The target was a polymorphic toxin type 30 domain-containing protein from Actinomycetes.

Target sequence, possibly a single domain of the protein: MRALKPDPNGGAQKGIEYKRKDPETGNTVRLRVHDKDGTAPEGSNAANGDVYRISIGGRYQDEAGNLYHRQVHNPNSPNYNAAAANRTHIPWPSQHPLPY

Starting nanobody, numbered sequentially along the chain: EVQLQASGGGLVQAGGSLRLSCAASGRTFSVFSMAWFRQAPGKEREFVTAINIIGQVLSYTDSVKGRFTISRDNAKNTVYLEMNSLKPEDTAVYYCATSVKVFPRNPRDEEEYDYWGQGTQVTVSS

A model of the two together, with the target as the first chain:
Amino acid sequence: MRALKPDPNGGAQKGIEYKRKDPETGNTVRLRVHDKDGTAPEGSNAANGDVYRISIGGRYQDEAGNLYHRQVHNPNSPNYNAAAANRTHIPWPSQHPLPY
Amino acid sequence: EVQLQASGGGLVQAGGSLRLSCAASGRTFSVFSMAWFRQAPGKEREFVTAINIIGQVLSYTDSVKGRFTISRDNAKNTVYLEMNSLKPEDTAVYYCATSVKVFPRNPRDEEEYDYWGQGTQVTVSS
Repeated sequence: MRALKPDPNGGAQKGIEYKRKDPETGNTVRLRVHDKDGTAPEGSNAANGDVYRISIGGRYQDEAGNLYHRQVHNPNSPNYNAAAANRTHIPWPSQHPLPY
Repeated sequence: EVQLQASGGGLVQAGGSLRLSCAASGRTFSVFSMAWFRQAPGKEREFVTAINIIGQVLSYTDSVKGRFTISRDNAKNTVYLEMNSLKPEDTAVYYCATSVKVFPRNPRDEEEYDYWGQGTQVTVSS
């Protein structure tokens, strides 16, 4: 588990990453937790508070387990999907202490 | 497929301690939380405790709070249950289980867990 760097452009300032590698596929499984991101779209989960994100082989997962392209959050990509990008930033449940 | 091996059970006198282990093997890359359940003779299986991959304890059932401690070793894909101040009422088969969710919606519900171990017997004598 490692600390994420503060974003110099006003995004998330605190966070942690946990990762492991699937030895069969070579895919990296990542869990990232970070504080609110001041650069995130207004009204989004990431703009409103602490969130966590799961990626498997670079693809992002929503709470229901659906996987989305690694560029799902990038407005300059043909794979951009604002609703899916928001769903893959899952609000941290408030009853659990933050890991930072 | 995920395989779970629970171990560390045995016979102990009331007031004693035991440490249970549950080692996960197989396709463990998507195991994001693990839980202990127990089943006493003639009773339904009940939730004991659960922990997620980042080390957060999701819940303890009330009857074990302050006496049982769950922990995990991510390098070994293993969770532990340290049981102190054991009572005869703790006598049960202890099962471990896994979930693909970091925060299962209802962590006390058996339906949240995808794979289950065979269990290990704990017997607490008077």

All structures and binding effects here were predicted by a model, and experiments might tell a different story.

## Trial 1: I54D and F103P

Together, I54D in CDR2 and F103P in CDR3 were predicted to impair binding severely. The binder's Ile54 had rested against target Leu31 and Trp92, and its Phe103 against target Tyr52, Trp92, Pro93 and His96. Afterwards, the model could not place the binder reliably. Putting a charge on a nonpolar surface and removing a large ring could each have been costly, but their effects could not be separated. The starting design remained the parent, the design on which the next mutation was made.

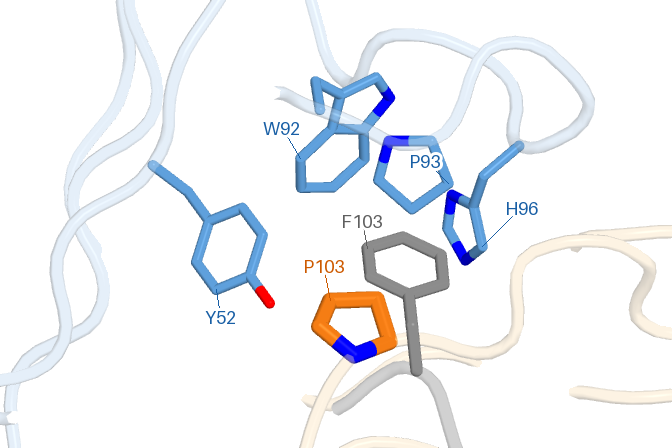
F103P is shown with the old side chain in gray, the new one in orange, and target Tyr52, Trp92, Pro93 and His96 in blue. Here and below, any dashes link polar atoms that lie close in one sampled model; the text goes by what most predictions agree on, which may be fewer bonds.

## Trial 2: F29H

F29H, in CDR1, left predicted binding about the same. Phenylalanine had lain against target Asp22 and Val29, whereas histidine touched Asp22 and Ile56. A backbone hydrogen bond also appeared between binder Asn74 and target Tyr18. One ring seemed to serve about as well as the other, and the parent was kept.

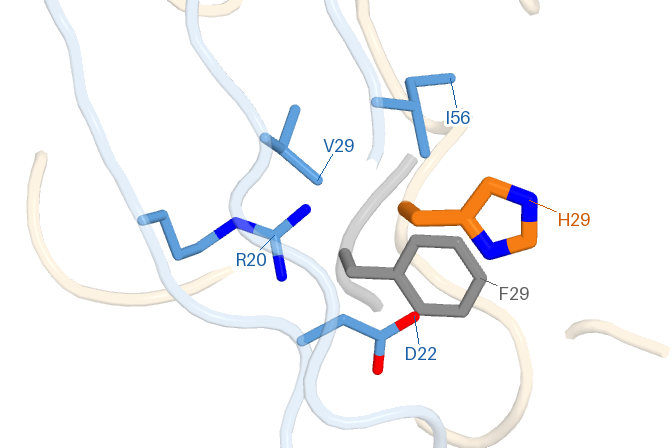
F29H is shown with target Arg20, Asp22, Val29 and Ile56.

## Trial 3: R27V

With R27V, also in CDR1, the modelled interaction was essentially unchanged. Arginine had only grazed target Glu24, and valine made no lasting contact, so there was apparently little to lose. The mutation was not retained.

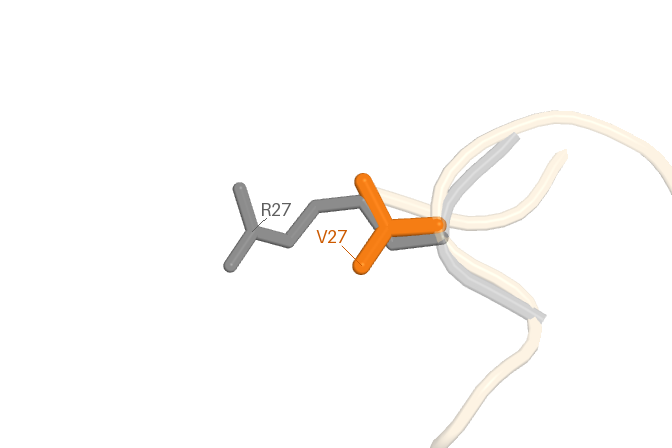
R27V is shown with the old binder overlaid on the new pose and no target residue near enough to draw.

## Trial 4: F29D and K101L

Combining F29D in CDR1 with K101L in CDR3 gave a better predicted binder. Where Phe29 had touched target Asp22 and Val29, aspartate sat against Asp22, Thr25 and Ile56 and hydrogen-bonded to Thr25 and Asn27. At binder position 101, a lysine that had brushed target Glu63 gave way to a leucine against Ala64. Binder Thr28 also gained a hydrogen bond to target Asp22, and binder Ile54 reached target Tyr18.

Threonine and asparagine can donate hydrogen bonds to a carboxylate, and leucine suits alanine's nonpolar methyl group, so either mutation could have helped. Both were carried forward in the new parent.

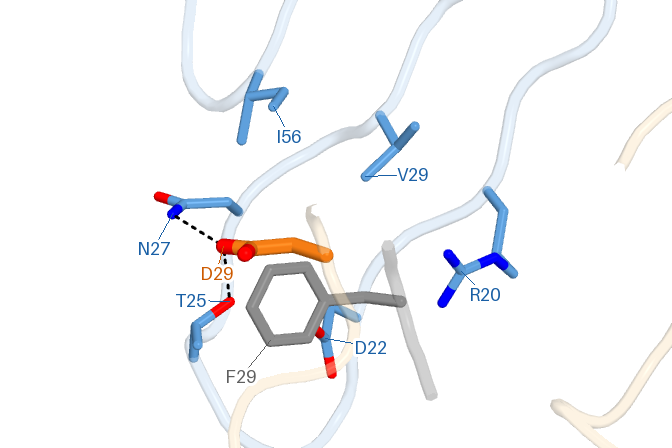
F29D is shown with target Arg20, Asp22, Thr25, Asn27, Val29 and Ile56.

## Trial 5: R105P

The CDR3 mutation R105P was computed to be roughly neutral. Arginine's salt bridge to target Glu63 disappeared, and proline found no stable partner, while binder Thr28 gained a backbone hydrogen bond to target Arg20. The salt bridge may have been worth little, as is common where water competes for the charges. The parent stayed.

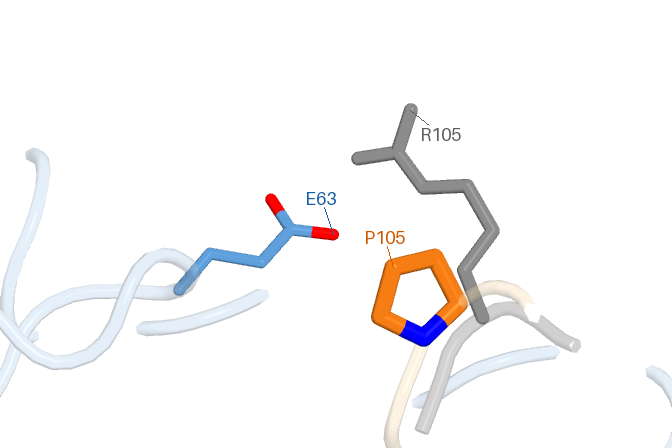
R105P is shown with target Glu63.

## Trial 6: R27Q

R27Q made the modelled interface deteriorate sharply. The binder's arginine had only skimmed target Thr25, while glutamine hydrogen-bonded to target Arg20 with the nanobody in a different pose. Valine had been tolerated here in the earlier parent, so loss of charge alone was an unconvincing explanation, and the contacts offered no clear alternative. The mutation was discarded.

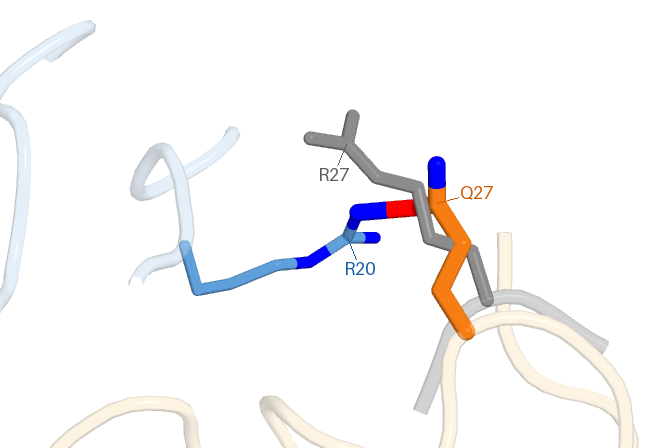
R27Q is shown near target Arg20, with the old binder overlaid on the new pose.

## Trial 7: D29Y and D114Q

The modelled interaction got weaker with D29Y in CDR1 and D114Q in CDR3. Tyrosine still touched target Asp22 and Ile56 but lacked aspartate's hydrogen bonds to Thr25 and Asn27. Binder Thr28 exchanged its hydrogen bond to target Asp22 for a backbone one to Arg20. Binder position 114 had no persistent contact in either form, which made position 29 the likelier cause, though it was not isolated. Neither mutation was kept.

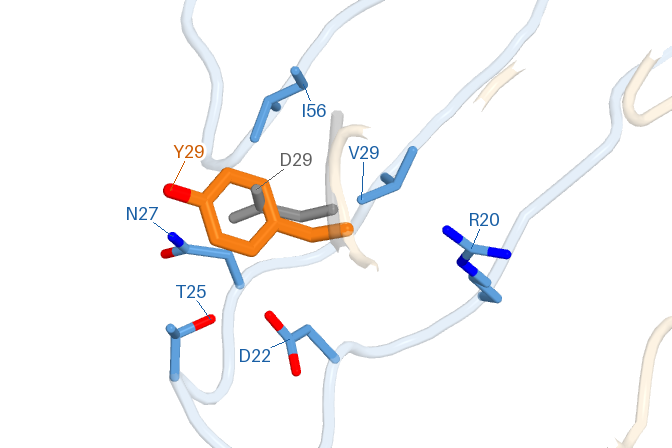
D29Y is shown with target Arg20, Asp22, Thr25, Asn27, Val29 and Ile56.

## Trial 8: L101F

L101F made no appreciable difference to predicted binding. Phenylalanine leaned on target Ala64 just as leucine had, and binder Thr28 added a backbone hydrogen bond to target Arg20. So small a partner probably had little extra surface to offer a ring. Leucine remained.

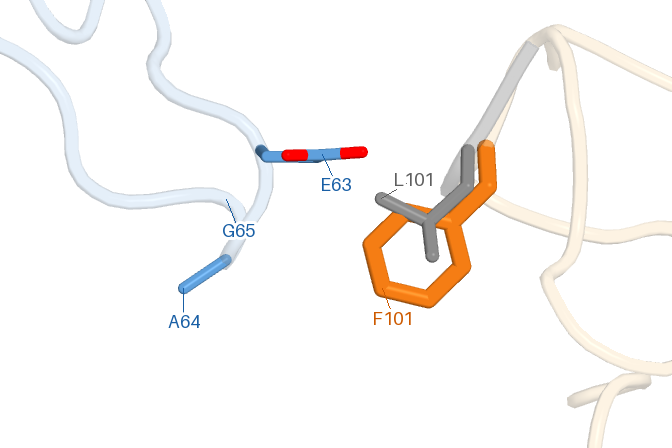
L101F is shown with target Glu63, Ala64 and Gly65.

## Trial 9: D29N

D29N was computed to be unfavorable. Asparagine stayed against target Asp22 and Ile56 and made a backbone hydrogen bond to Asp22, but the bonds to Thr25 and Asn27 were gone. Because the two side chains are nearly the same size, this suggested that the carboxylate itself mattered, probably as a stronger hydrogen-bond acceptor than the amide. The parent kept Asp29.

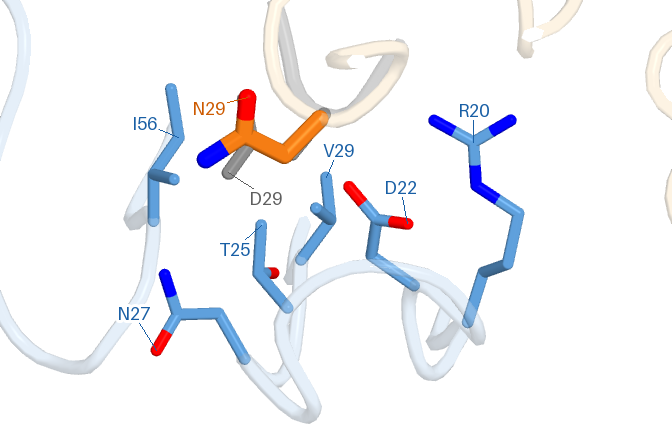
D29N is shown with target Arg20, Asp22, Thr25, Asn27, Val29 and Ile56.

## Trial 10: I54L

The modelled interface improved with I54L. The binder's isoleucine had touched target Tyr18, Leu31 and Trp92, and leucine retained Leu31 and Trp92. Elsewhere, binder Thr28 gained a backbone hydrogen bond to target Arg20, and binder Val102 lost contact with target Leu31.

These contacts did not readily account for the gain. Leucine branches farther from the backbone and may simply have fitted this nonpolar surface more comfortably. This design became the parent.

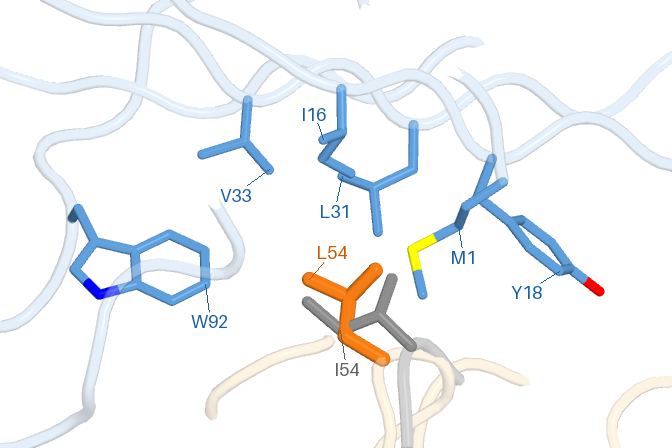
I54L is shown with target Met1, Ile16, Tyr18, Leu31, Val33 and Trp92.

## Trial 11: V100L

Predicted binding held about level after V100L in CDR3. Both residues made a backbone hydrogen bond to target Gln61, and leucine also reached Gly65. A main-chain bond can survive a change of side chain, which may explain the tolerance. Valine was retained.

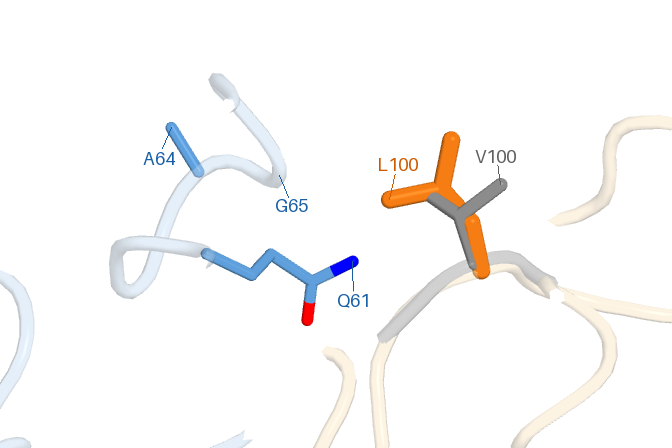
V100L is shown with target Gln61, Ala64 and Gly65.

## Trial 12: V57I

V57I, in CDR2, left the modelled interface neither better nor worse. Valine and isoleucine each made only glancing contact with target His96, so the added carbon presumably had nothing to fill. The parent was unchanged.

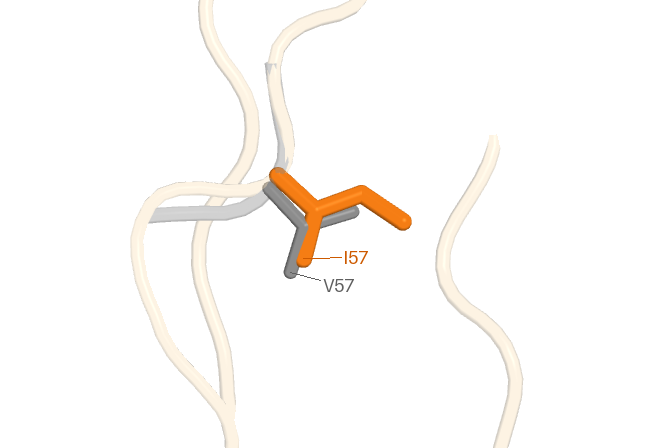
V57I is shown with no target residue near enough to draw.

## Trial 13: S30D and F32W

The CDR1 pair S30D and F32W produced a poorer predicted binder. Binder position 30 hardly met target Ile56 before or after. Tryptophan kept Phe32's contacts with target Val29, Ile54 and Ile56 and extended to Tyr18 and Leu31. Meanwhile, binder Arg105 formed a salt bridge with target Glu63, and binder Leu101 left target Ala64.

The larger ring may have crowded the site, or the new charge may have been unwelcome near the target's acidic loop. Broader contact had not brought a better prediction, and both mutations were dropped.

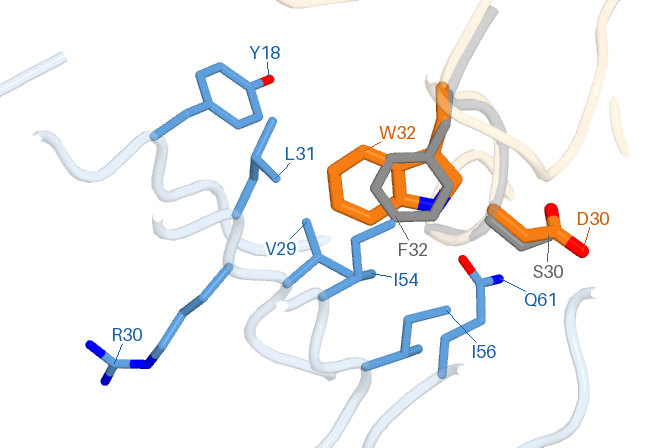
F32W and S30D are shown with target Tyr18, Val29, Arg30, Leu31, Ile54, Ile56 and Gln61.

## Trial 14: T28N and F103Y

T28N in CDR1 with F103Y in CDR3 was computed to be strongly unfavorable. Asparagine preserved threonine's backbone hydrogen bonds to target Arg20 and Asp22, and tyrosine preserved phenylalanine's contacts with target Tyr52, Trp92, Pro93 and His96. Binder Val102 even regained target Leu31. The contacts did not explain the decline, and neither mutation could be singled out. The parent stood.

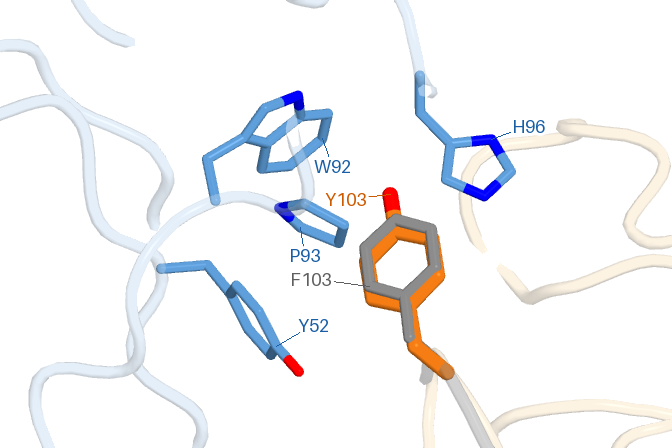
F103Y is shown with target Tyr52, Trp92, Pro93 and His96.

## Trial 15: D29F

Restoring the original residue with D29F was predicted to impair binding. Phenylalanine touched target Asp22, Val29 and Ile56, but the hydrogen bonds to Thr25 and Asn27 vanished, as did the backbone bonds from binder positions 28 and 29 to Asp22. Binder Arg27 also left target Thr25. New contacts from binder Leu54 to target Met1 and binder Asn77 to target Arg20 evidently did not compensate.

This reversion isolated the value of Asp29, whose hydrogen bonds seemed to outweigh its closeness to the like-charged target Asp22. Aspartate stayed.

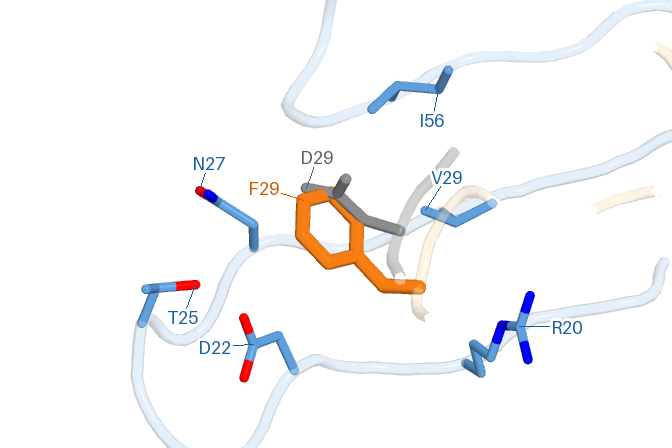
D29F is shown with target Arg20, Asp22, Thr25, Asn27, Val29 and Ile56.

## Trial 16: L101E and D114N

With L101E and D114N in CDR3, the modelled interface deteriorated. Glutamate gave up leucine's contact with target Ala64 and only brushed Glu63, while binder position 114 again had no regular partner. Binder Val100 lost its backbone hydrogen bond to target Gln61, although Val102 recovered target Leu31. Repulsion between the glutamates was a plausible cause, but D114N could not be excluded. Neither mutation went forward.

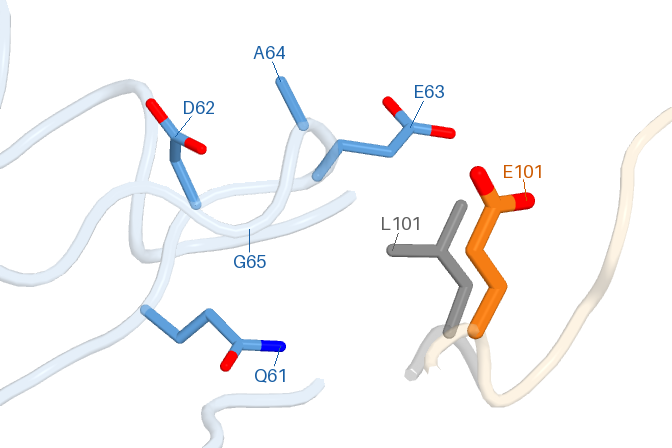
L101E is shown with target Gln61, Asp62, Glu63, Ala64 and Gly65.

## Trial 17: L54N

The modelled interaction got much weaker with L54N. Leucine had nestled against target Leu31 and Trp92, but with asparagine no dependable binding arrangement emerged. An amide is costly to strip of water when its surroundings cannot supply hydrogen bonds. Alongside the earlier pair containing I54D, this suggested that binder position 54 needed a hydrophobic side chain. Leucine was kept.

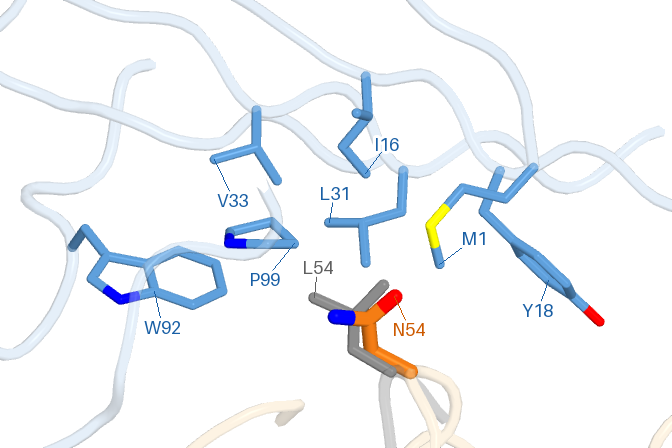
L54N is shown with target Met1, Ile16, Tyr18, Leu31, Val33, Trp92 and Pro99.

## Trial 18: F103Q

F103Q was predicted to improve binding. Glutamine kept phenylalanine's contacts with target Trp92, Pro93 and His96, while packing against Tyr52 gave way to a backbone hydrogen bond. The pose shifted: binder Leu54 reached target Ile16 and Tyr18, and binder Gly26 made a backbone hydrogen bond to target Glu24. Binder Arg27 lost target Thr25, and Thr28 lost its backbone bonds to target Arg20 and Asp22.

A slimmer, more flexible side chain may have let the whole nanobody settle more favorably. This design became the parent.

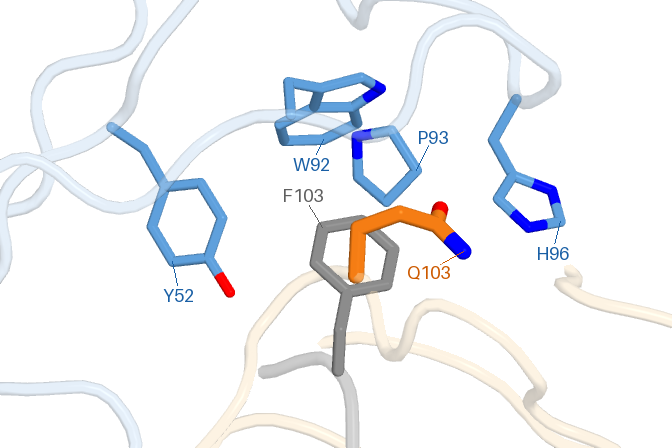
F103Q is shown with target Tyr52, Trp92, Pro93 and His96.

## Trial 19: N52Y

N52Y, in CDR2, yielded a far poorer predicted binder. Asparagine had scarcely reached target Trp92, whereas tyrosine pressed against it. Binder Gln56 gained a hydrogen bond to the backbone of target Leu98, and binder Gln103 gained contact with target Tyr52 and traded packing against His96 for a hydrogen bond. However, binder Val102 lost both its contact with target Trp92 and its backbone bond to Tyr52. The bulky ring probably displaced CDR3, and the mutation was rejected.

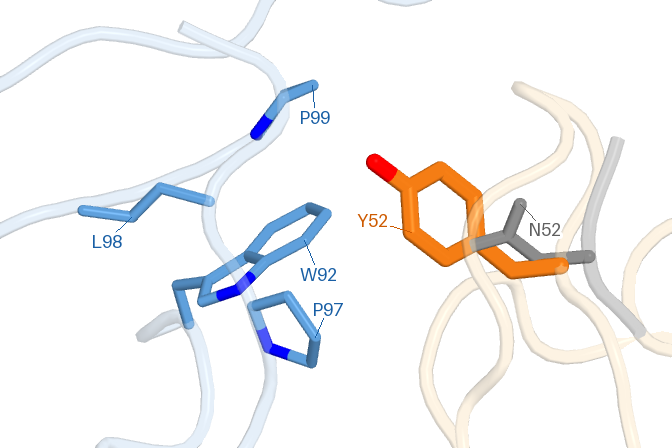
N52Y is shown with target Trp92, Pro97, Leu98 and Pro99.

## The final design and the target's preferences

The best design overall came from trial 18 and carried F29D, I54L, K101L and F103Q. It was a far better predicted binder than the starting nanobody, with a confidently modelled interface.

Final sequence: EVQLQASGGGLVQAGGSLRLSCAASGRTDSVFSMAWFRQAPGKEREFVTAINILGQVLSYTDSVKGRFTISRDNAKNTVYLEMNSLKPEDTAVYYCATSVLVQPRNPRDEEEYDYWGQGTQVTVSS

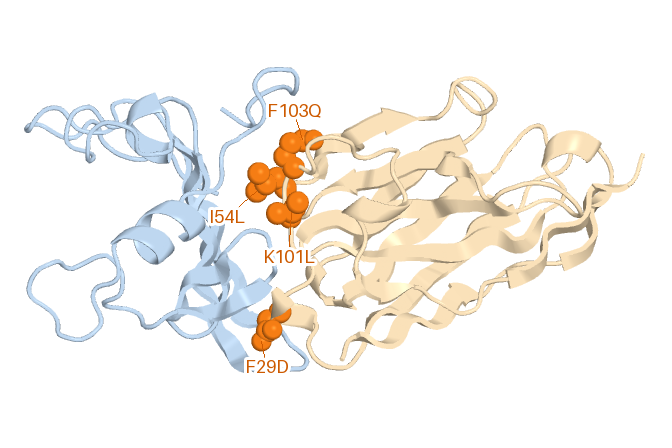
The final complex is shown with the target in pale blue, the binder in pale orange, and side chains differing from the start as orange spheres.

The predictions favored a binder with a hydrophobic center. Binder Leu54 covered target Ile16, Tyr18, Leu31 and Pro99, and was preferred over isoleucine and especially asparagine. Binder Phe32 met target Val29, Ile54 and Ile56, while binder Val102 lay against target Leu31, Tyr52, Ile54 and Trp92.

Around that center, the predictions favored well-placed polar residues: aspartate at binder position 29, bonding to target Thr25 and Asn27, and glutamine at 103, beside target Tyr52, Trp92, Pro93 and His96. Hydrogen bonds from binder Gln56 to target Pro97, Val100 to Gln61, and Asn74 and Asn77 to Arg20 added support. Binder position 101 accepted leucine or phenylalanine, though the benefit of K101L was never isolated.

The predictions argued against a polar residue at binder position 54, loss of the carboxylate at 29, a bulky ring at 52 and glutamine at 27. More tentatively, since they appeared only in pairs, mutations to avoid included L101E, S30D, F32W, T28N, F103Y and F103P.